Minibinder against a CdiI immunity domain protein: what each replacement did at the interface

The surface this binder covers is mostly acidic, with a few greasy and aromatic spots in between. It is formed by helices and the loops joining them, and the binder lies across it with its first helix, helped by a few residues from its third. The target is a CdiI immunity protein domain-containing protein from Actinomycetes (the sequence may be just one domain of it). CdiI proteins protect bacteria from toxins delivered by neighbouring cells.

Target sequence: MDMEKLQYLAQAYFHQDYDLETEEPIQILMEFRDGEPPEAVEELRGAMERVLSSDLREEELAALWLDRAGACYDPRQDGMEMSFWFRRMLDTLL

Starting binder, 93 residues: SRVRELRDTKERMFERHMKVFRLVAERVREAGLDEDLEEAERKERYFEREAARILREIDDSKDDEEKERLIKELNDLIDEMDAYRVGLRAKLQ

Backbone model:
Amino acid sequence: MDMEKLQYLAQAYFHQDYDLETEEPIQILMEFRDGEPPEAVEELRGAMERVLSSDLREEELAALWLDRAGACYDPRQDGMEMSFWFRRMLDTLL
Amino acid sequence: SRVRELRDTKERMFERHMKVFRLVAERVREAGLDEDLEEAERKERYFEREAARILREIDDSKDDEEKERLIKELNDLIDEMDAYRVGLRAKLQ
Repeated sequence: MDMEKLQYLAQAYFHQDYDLETEEPIQILMEFRDGEPPEAVEELRGAMERVLSSDLREEELAALWLDRAGACYDPRQDGMEMSFWFRRMLDTLL
Repeated sequence: SRVRELRDTKERMFERHMKVFRLVAERVREAGLDEDLEEAERKERYFEREAARILREIDDSKDDEEKERLIKELNDLIDEMDAYRVGLRAKLQ
């Protein structure tokens, strides 16, 4: 799976100090949507669609987001399932 | 081109991390950590100057291999800035 756009999102936006920018993590994704080139937003959306269609378990989604992409925000700390987080991100990019 | 897209992506990444760097520096100022703030301000100027130099060299180059090496140098600069920022924020604890 091509991780390039997910890695960019995680490293540039969901970095170690993401919590200084907002109390609502989805707002960080909105900054990506509103500030990145349309082509980058479309590529990220496509990557998220592929992730959600891959029938991954919750633990696999967490590893993909936290370990492979390198994001420092864990949606599970907010009581959220990883599949719900990916779907919420996808919906925000539409 | 692929190299041009990578260069633009890293420039935006630098800008985002500099934004967060400034947020941490603001917290340091609010905490009254004057010596740490002076160092952070020197580091901010250093990171800005180095990023600008690297980006200018990428833009002036006609050799894709040289551009790729410079993009890696920019990545390393971002990593250096991030490590400093994390350590700086830790002093607010």

On the target, the acids are E4, D17, D19, E21, E31, E36 and E43. Among them sit Y8, Q11, A12, Y13, H15, Q16, L20 and P37. In the starting model, binder arginines answer many of the acids: R2 pairs with E4, R12 with E36, R16 with E21 and E31, R85 with D17, and R89 with D17 and D19. Binder M13, V20 and L23 supply nonpolar contacts, and H17 hydrogen-bonds to the backbone of Q11.

Nothing here was measured: the structures are computed, and each effect I report reflects how a structure prediction model rated the interface. Each step was tried on the best design so far.

1. The first replacement was M13T, on helix 1 of the binder. M13T vs. the best design so far, which was still the start: predicted weaker. M13 had rested against target Q11 and A12, while T13 kept only A12. Threonine is shorter and more polar than methionine, so it probably covers less of this patch. The start remained the best design so far.

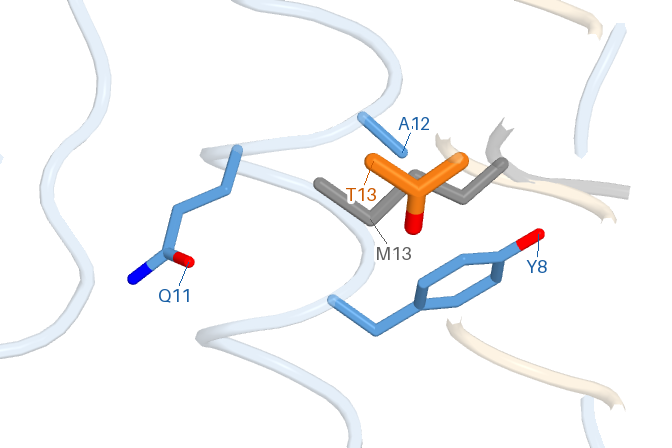
Close-up of M13T with target residues Y8, Q11 and A12; the old side chain is gray, the new one orange and the target's residues blue. Each close-up shows one of several predicted models, with close polar atoms joined by dashes; some don't hold up in repeat predictions, and the text doesn't count them.

2. Next came V20A, also on helix 1. With V20A, binding was predicted to improve on the best design so far. V20 had touched target H15, D17 and E21, and A20 kept only H15. Nearby binder residues gained contacts, though: M13 reached Y8, R16 lay against A12, and V24 met D17. My inference is that the smaller side chain let its neighbours sit closer. V20A was carried forward.

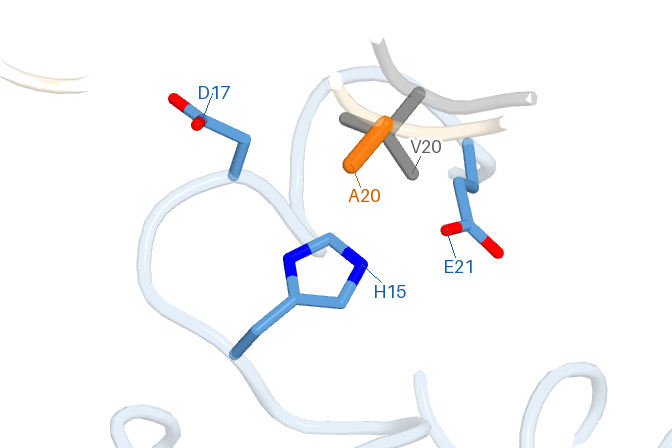
Close-up of V20A with target residues H15, D17 and E21.

3. V24I followed, one helical turn further along helix 1. Bearing the V24I substitution, the binder was predicted to bind the target more strongly than the best design so far. V24 had been against D17, whereas I24 sat against L20. Isoleucine is the larger nonpolar side chain, and a leucine is a natural partner for it. The backbone of binder D82 also gained a hydrogen bond to Q16. There were losses too: R12 left P37, A20 no longer packed against H15, and R89 lost its packing on D17 but not its salt bridge. V24I joined V20A in the best design so far.

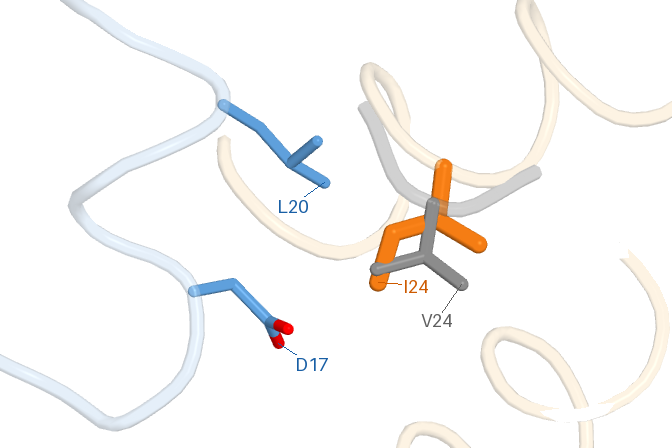
Close-up of V24I with target residues D17 and L20.

4. The same position was then changed again, with I24M. Predicted engagement of the target by the I24M variant persisted essentially unchanged against the best design so far. I24 had packed against L20, and M24 did the same. Both side chains are nonpolar and of similar size, which probably makes them interchangeable here. I24 was kept.

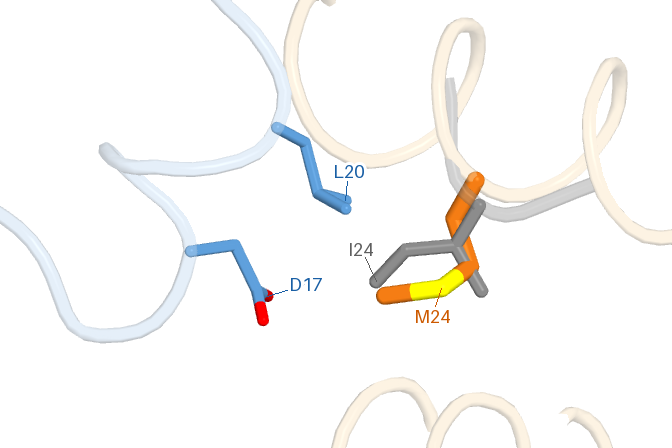
Close-up of I24M with target residues D17 and L20.

5. M13A returned to the position from step 1. Due to M13A, the interaction was predicted to be undermined relative to the best design so far. M13 now touched Y8, Q11 and A12, and A13 held on to Y8 alone. R12 picked up P37 and H17 picked up A12, but that didn't make up the difference in the prediction. As with threonine, a short side chain probably fills too little of this patch. M13 stayed.

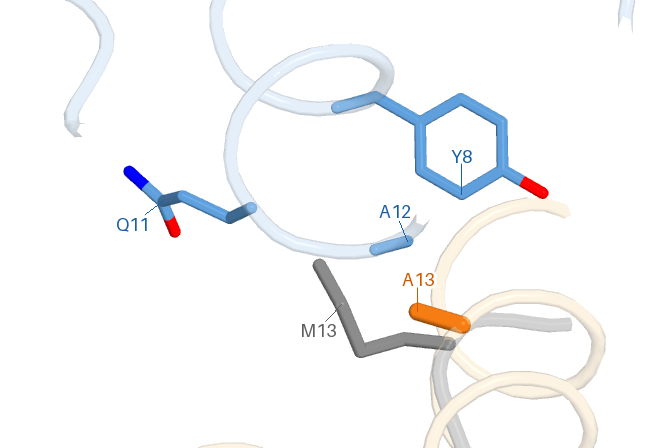
Close-up of M13A with target residues Y8, Q11 and A12.

6. R16F put an aromatic ring in the middle of helix 1. If I had to sum up R16F in a word, it'd be worse, and by a large predicted margin against the best design so far. R16 had lain against A12 and Y13 and formed salt bridges with E21 and E31. F16 kept only Y13, and neighbouring M13 lost Y8. A likely reason is that a nonpolar ring has nothing polar to offer the two glutamates. R16 was retained.

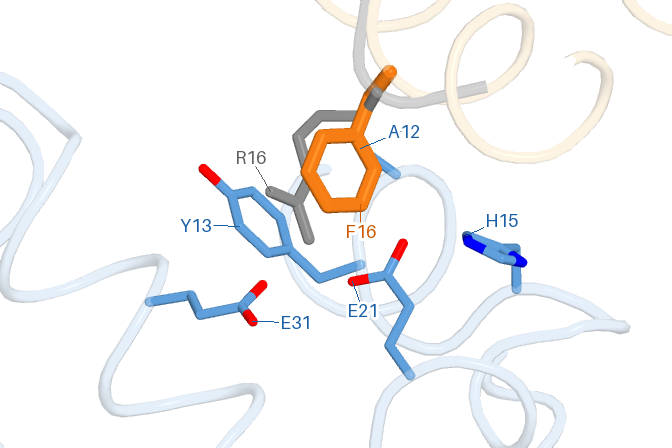
Close-up of R16F with target residues A12, Y13, H15, E21 and E31.

7. R12Y changed the arginine one turn earlier on helix 1. R12Y vs. the best design so far: predicted weaker. R12 had packed against Y8 and paired with E36. Y12 still met Y8 but lost the salt bridge, as tyrosine carries no positive charge, and that loss probably counted. M13 also let go of Y8, while R85 on helix 3 gained Q16. R12 was kept.

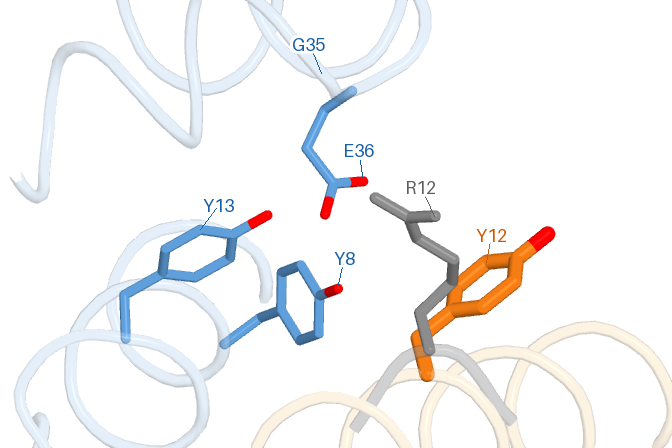
Close-up of R12Y with target residues Y8, Y13, G35 and E36.

8. H17I swapped a polar ring on helix 1 for an aliphatic side chain. With H17I, binding was predicted to weaken greatly against the best design so far. H17 had hydrogen-bonded to the backbone of Q11 and packed against H15. I17 made only marginal contact with Q11, A12 and H15. Isoleucine's side chain can't hydrogen-bond, which is the simplest explanation. Elsewhere, M13 lost A12 and the backbone of D82 lost Q16, despite new contacts from R12 to P37, R16 to the backbone of A12, and V86 to Q16. H17 stayed.

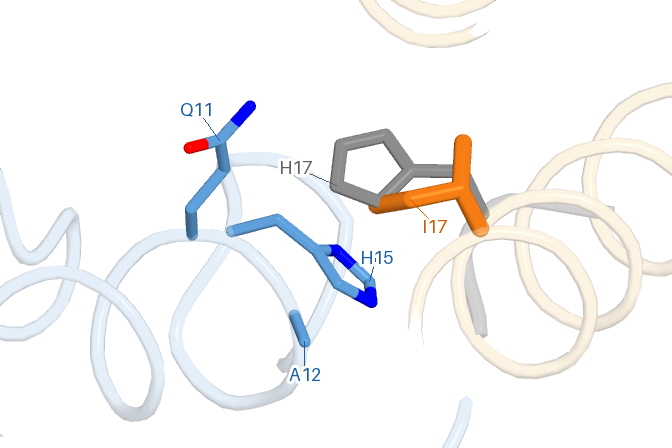
Close-up of H17I with target residues Q11, A12 and H15.

9. R89E reversed a charge on helix 3. Bearing the R89E substitution, the binder was predicted to bind the target far less strongly than the best design so far. R89 had paired with both D17 and D19 and packed against L20. E89 could not be placed with confidence in the model. A negative side chain facing two aspartates should be repelled, so the direction makes sense. R89 was kept.

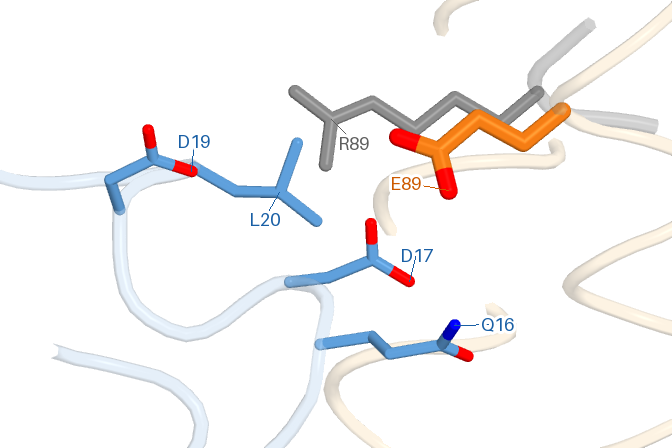
Close-up of R89E with target residues Q16, D17, D19 and L20.

10. R16Q revisited the position from step 6 with a polar but uncharged side chain. Predicted engagement of the target by the R16Q variant persisted at about the same level as the best design so far. Q16 gave up the salt bridges with E21 and E31, yet it still lay against A12 and Y13 and gained a hydrogen bond to Y13. H17 also gained A12. Set beside phenylalanine, this suggests that polarity matters more here than a full positive charge. R16 was retained.

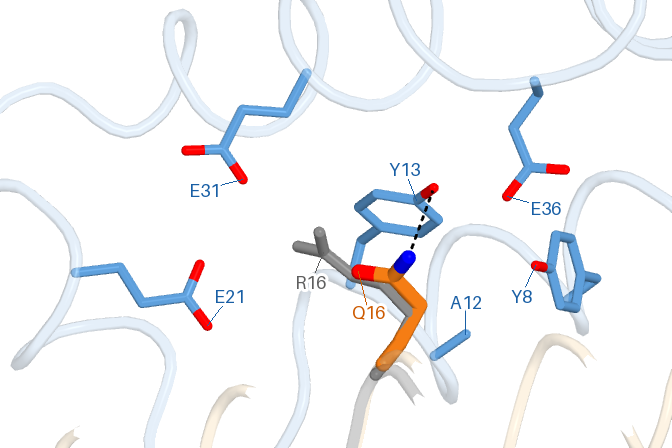
Close-up of R16Q with target residues Y8, A12, Y13, E21, E31 and E36.

11. R89L removed the helix 3 charge without reversing it. Due to R89L, the interaction was predicted to be badly undermined compared with the best design so far. L89 lost both aspartate salt bridges and the packing on L20, leaving a slight contact with D17. K19 gained a salt bridge with E21, which evidently wasn't enough in the prediction. Leucine can't pair with acids, so the missing positive charge is the likely cause. R89 stayed.

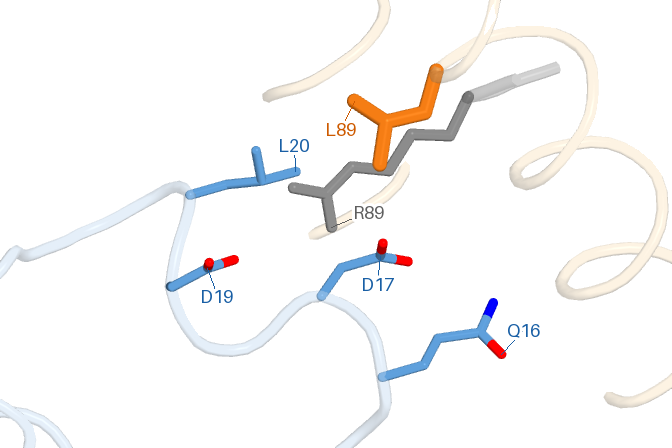
Close-up of R89L with target residues Q16, D17, D19 and L20.

12. R27Q sat near the end of the contact area on helix 1. If I had to sum up R27Q in a word, it'd be neutral: predicted about equal to the best design so far. R27 had only grazed L20, and Q27 did likewise. R85 gained Q16 in the same model. This arginine had no acidic partner on the target, so there was probably little charge pairing to lose. R27 was kept.

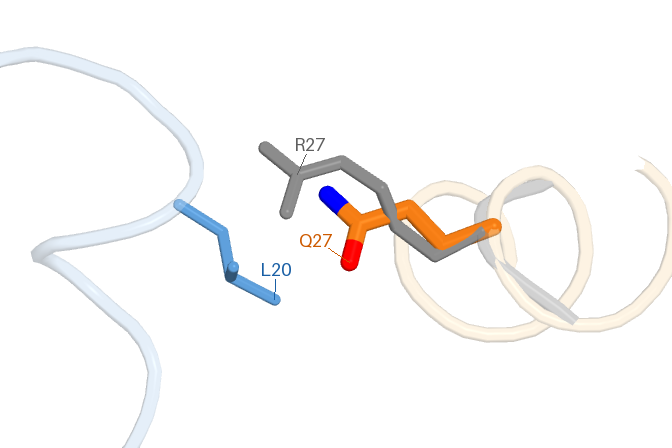
Close-up of R27Q with target residue L20.

13. A20N placed a polar side chain where step 2 had put alanine. A20N vs. the best design so far: predicted far weaker. A20 had made only light contact with H15 and D17, and N20 had no reliably modelled contacts at all. Asparagine is both larger and more polar than alanine, and either could be a poor match for this tight spot. The contacts alone don't explain so large a drop. A20 stayed.

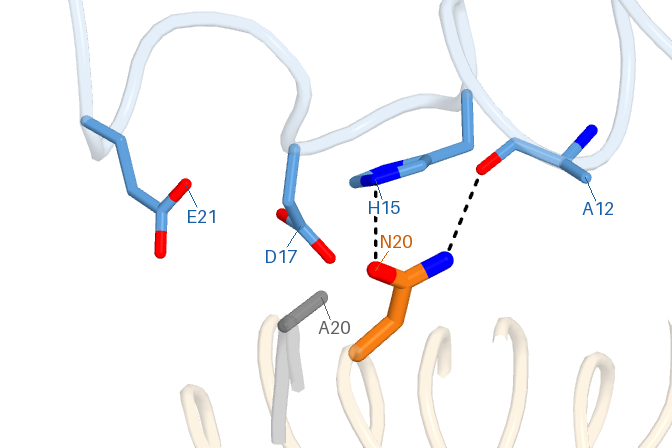
Close-up of A20N with target residues A12, H15, D17 and E21.

14. A20L tested a large nonpolar side chain at the same place. With A20L, binding was predicted to weaken greatly relative to the best design so far. L20 of the binder actually packed more firmly against H15 than A20 had. R12 gained P37, and R16 and H17 each gained a hydrogen bond to the backbone of A12. Against that, K19 lost its salt bridge with E31 and the backbone of D82 lost Q16. Leucine's bulk is the likely problem. A20 was kept.

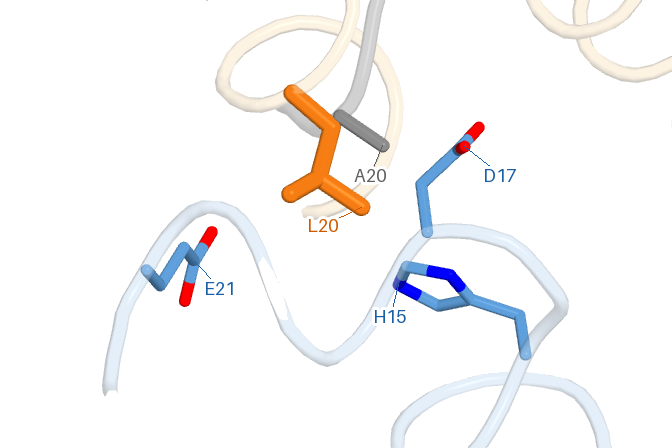
Close-up of A20L with target residues H15, D17 and E21.

15. M13H brought a polar aromatic ring to position 13. Bearing the M13H substitution, the binder was predicted to bind the target more strongly than the best design so far. H13 touched the same three residues as M13 had: Y8, Q11 and A12. Around it, R12 gained packing on E36 and P37, and H17 gained a hydrogen bond to the backbone of A12. A ring that is both aromatic and polar may suit a patch holding a tyrosine and a glutamine, though the unchanged contact list can't prove it. M13H was carried forward with V20A and V24I.

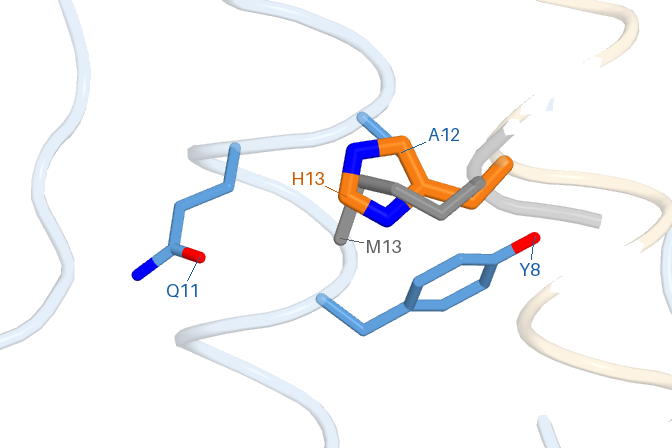
Close-up of M13H with target residues Y8, Q11 and A12.

16. R85V took a charge away from helix 3. Predicted engagement of the target by the R85V variant waned against the best design so far. R85 had hydrogen-bonded to H15 and paired with D17, while V85 just brushed Q16 and D17. Valine has no charge to offer D17, which probably explains much of it. Around it, H17 lost A12, I24 lost D17, and D82 ended up near D17, a like charge. K19 did gain packing on E21, and D82 on Q16. R85 was retained.

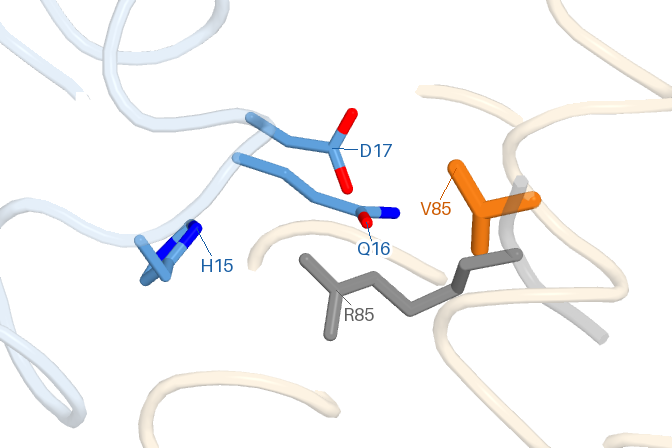
Close-up of R85V with target residues H15, Q16 and D17.

17. A20G trimmed position 20 down to no side chain. Due to A20G, the interaction was predicted to be severely undermined relative to the best design so far. A20 had lightly touched H15, D17 and E21, and G20 kept only a trace of H15. H17 lost its hydrogen bond to the backbone of A12, and I24 lost L20. Glycine is known to loosen helices, so a less steady helix 1 is a plausible cause. A20 stayed.

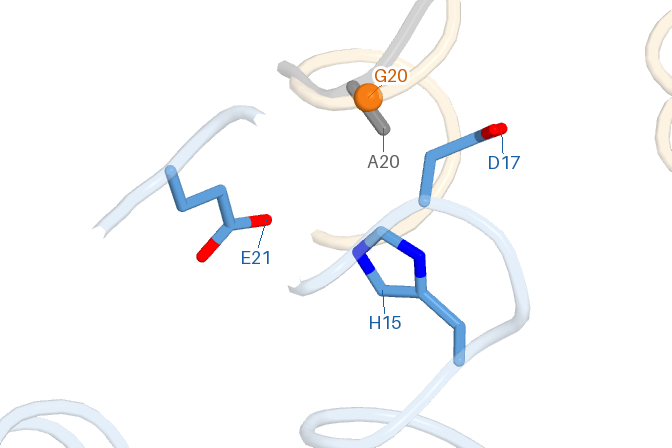
Close-up of A20G with target residues H15, D17 and E21.

The overall best is therefore the design from step 15, carrying V20A, V24I and M13H. It was predicted to bind far more strongly than the start, with a confidently modelled interface. Whether it really binds is unknown.

Final binder: SRVRELRDTKERHFERHMKAFRLIAERVREAGLDEDLEEAERKERYFEREAARILREIDDSKDDEEKERLIKELNDLIDEMDAYRVGLRAKLQ

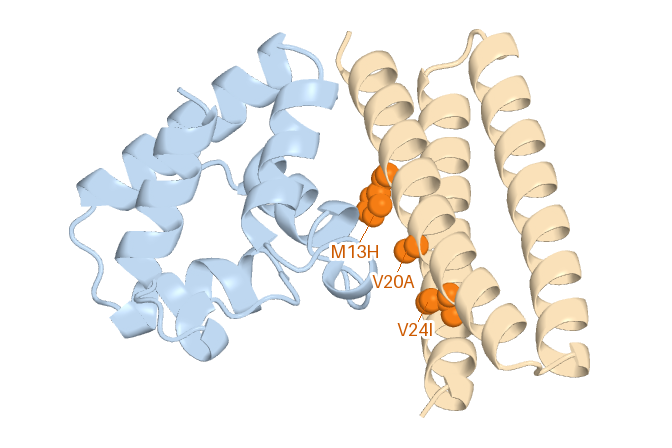
The whole final complex, with the target pale blue, the binder pale orange and the side chains that differ from the start shown as orange spheres.

So what does this target want from a binder? The predictions favor positive charge facing its acids, above all at binder position 89, opposite D17 and D19, where both leucine and glutamate were predicted to be far worse. Arginine is also favored at 85, near D17 and H15, and at 12, near E36, though only one alternative was tried at each. Position 16, near Y13, E21 and E31, looks more forgiving: glutamine matched arginine, but phenylalanine did not, so keep it polar.

Along the middle of helix 1, the predictions favor histidine at 17, where it can bond to the backbone around Q11 and A12. At 13, over Y8, Q11 and A12, they favor a side chain with some reach, with histidine ahead of methionine and both ahead of alanine and threonine. Position 20, beside H15, is the fussiest: alanine beat valine, and glycine, asparagine and leucine all fell far behind alanine. Position 24 favors a larger nonpolar side chain near L20, either isoleucine or methionine. Position 27 seems to matter little, at least between arginine and glutamine.

What to avoid, then, is acid near D17 and D19, bulk or polarity at 20, and greasy side chains in place of the polar ones at 16 and 17. R2, T9 and L23 also touch the target in the final model, but they were never varied, so their importance remains open.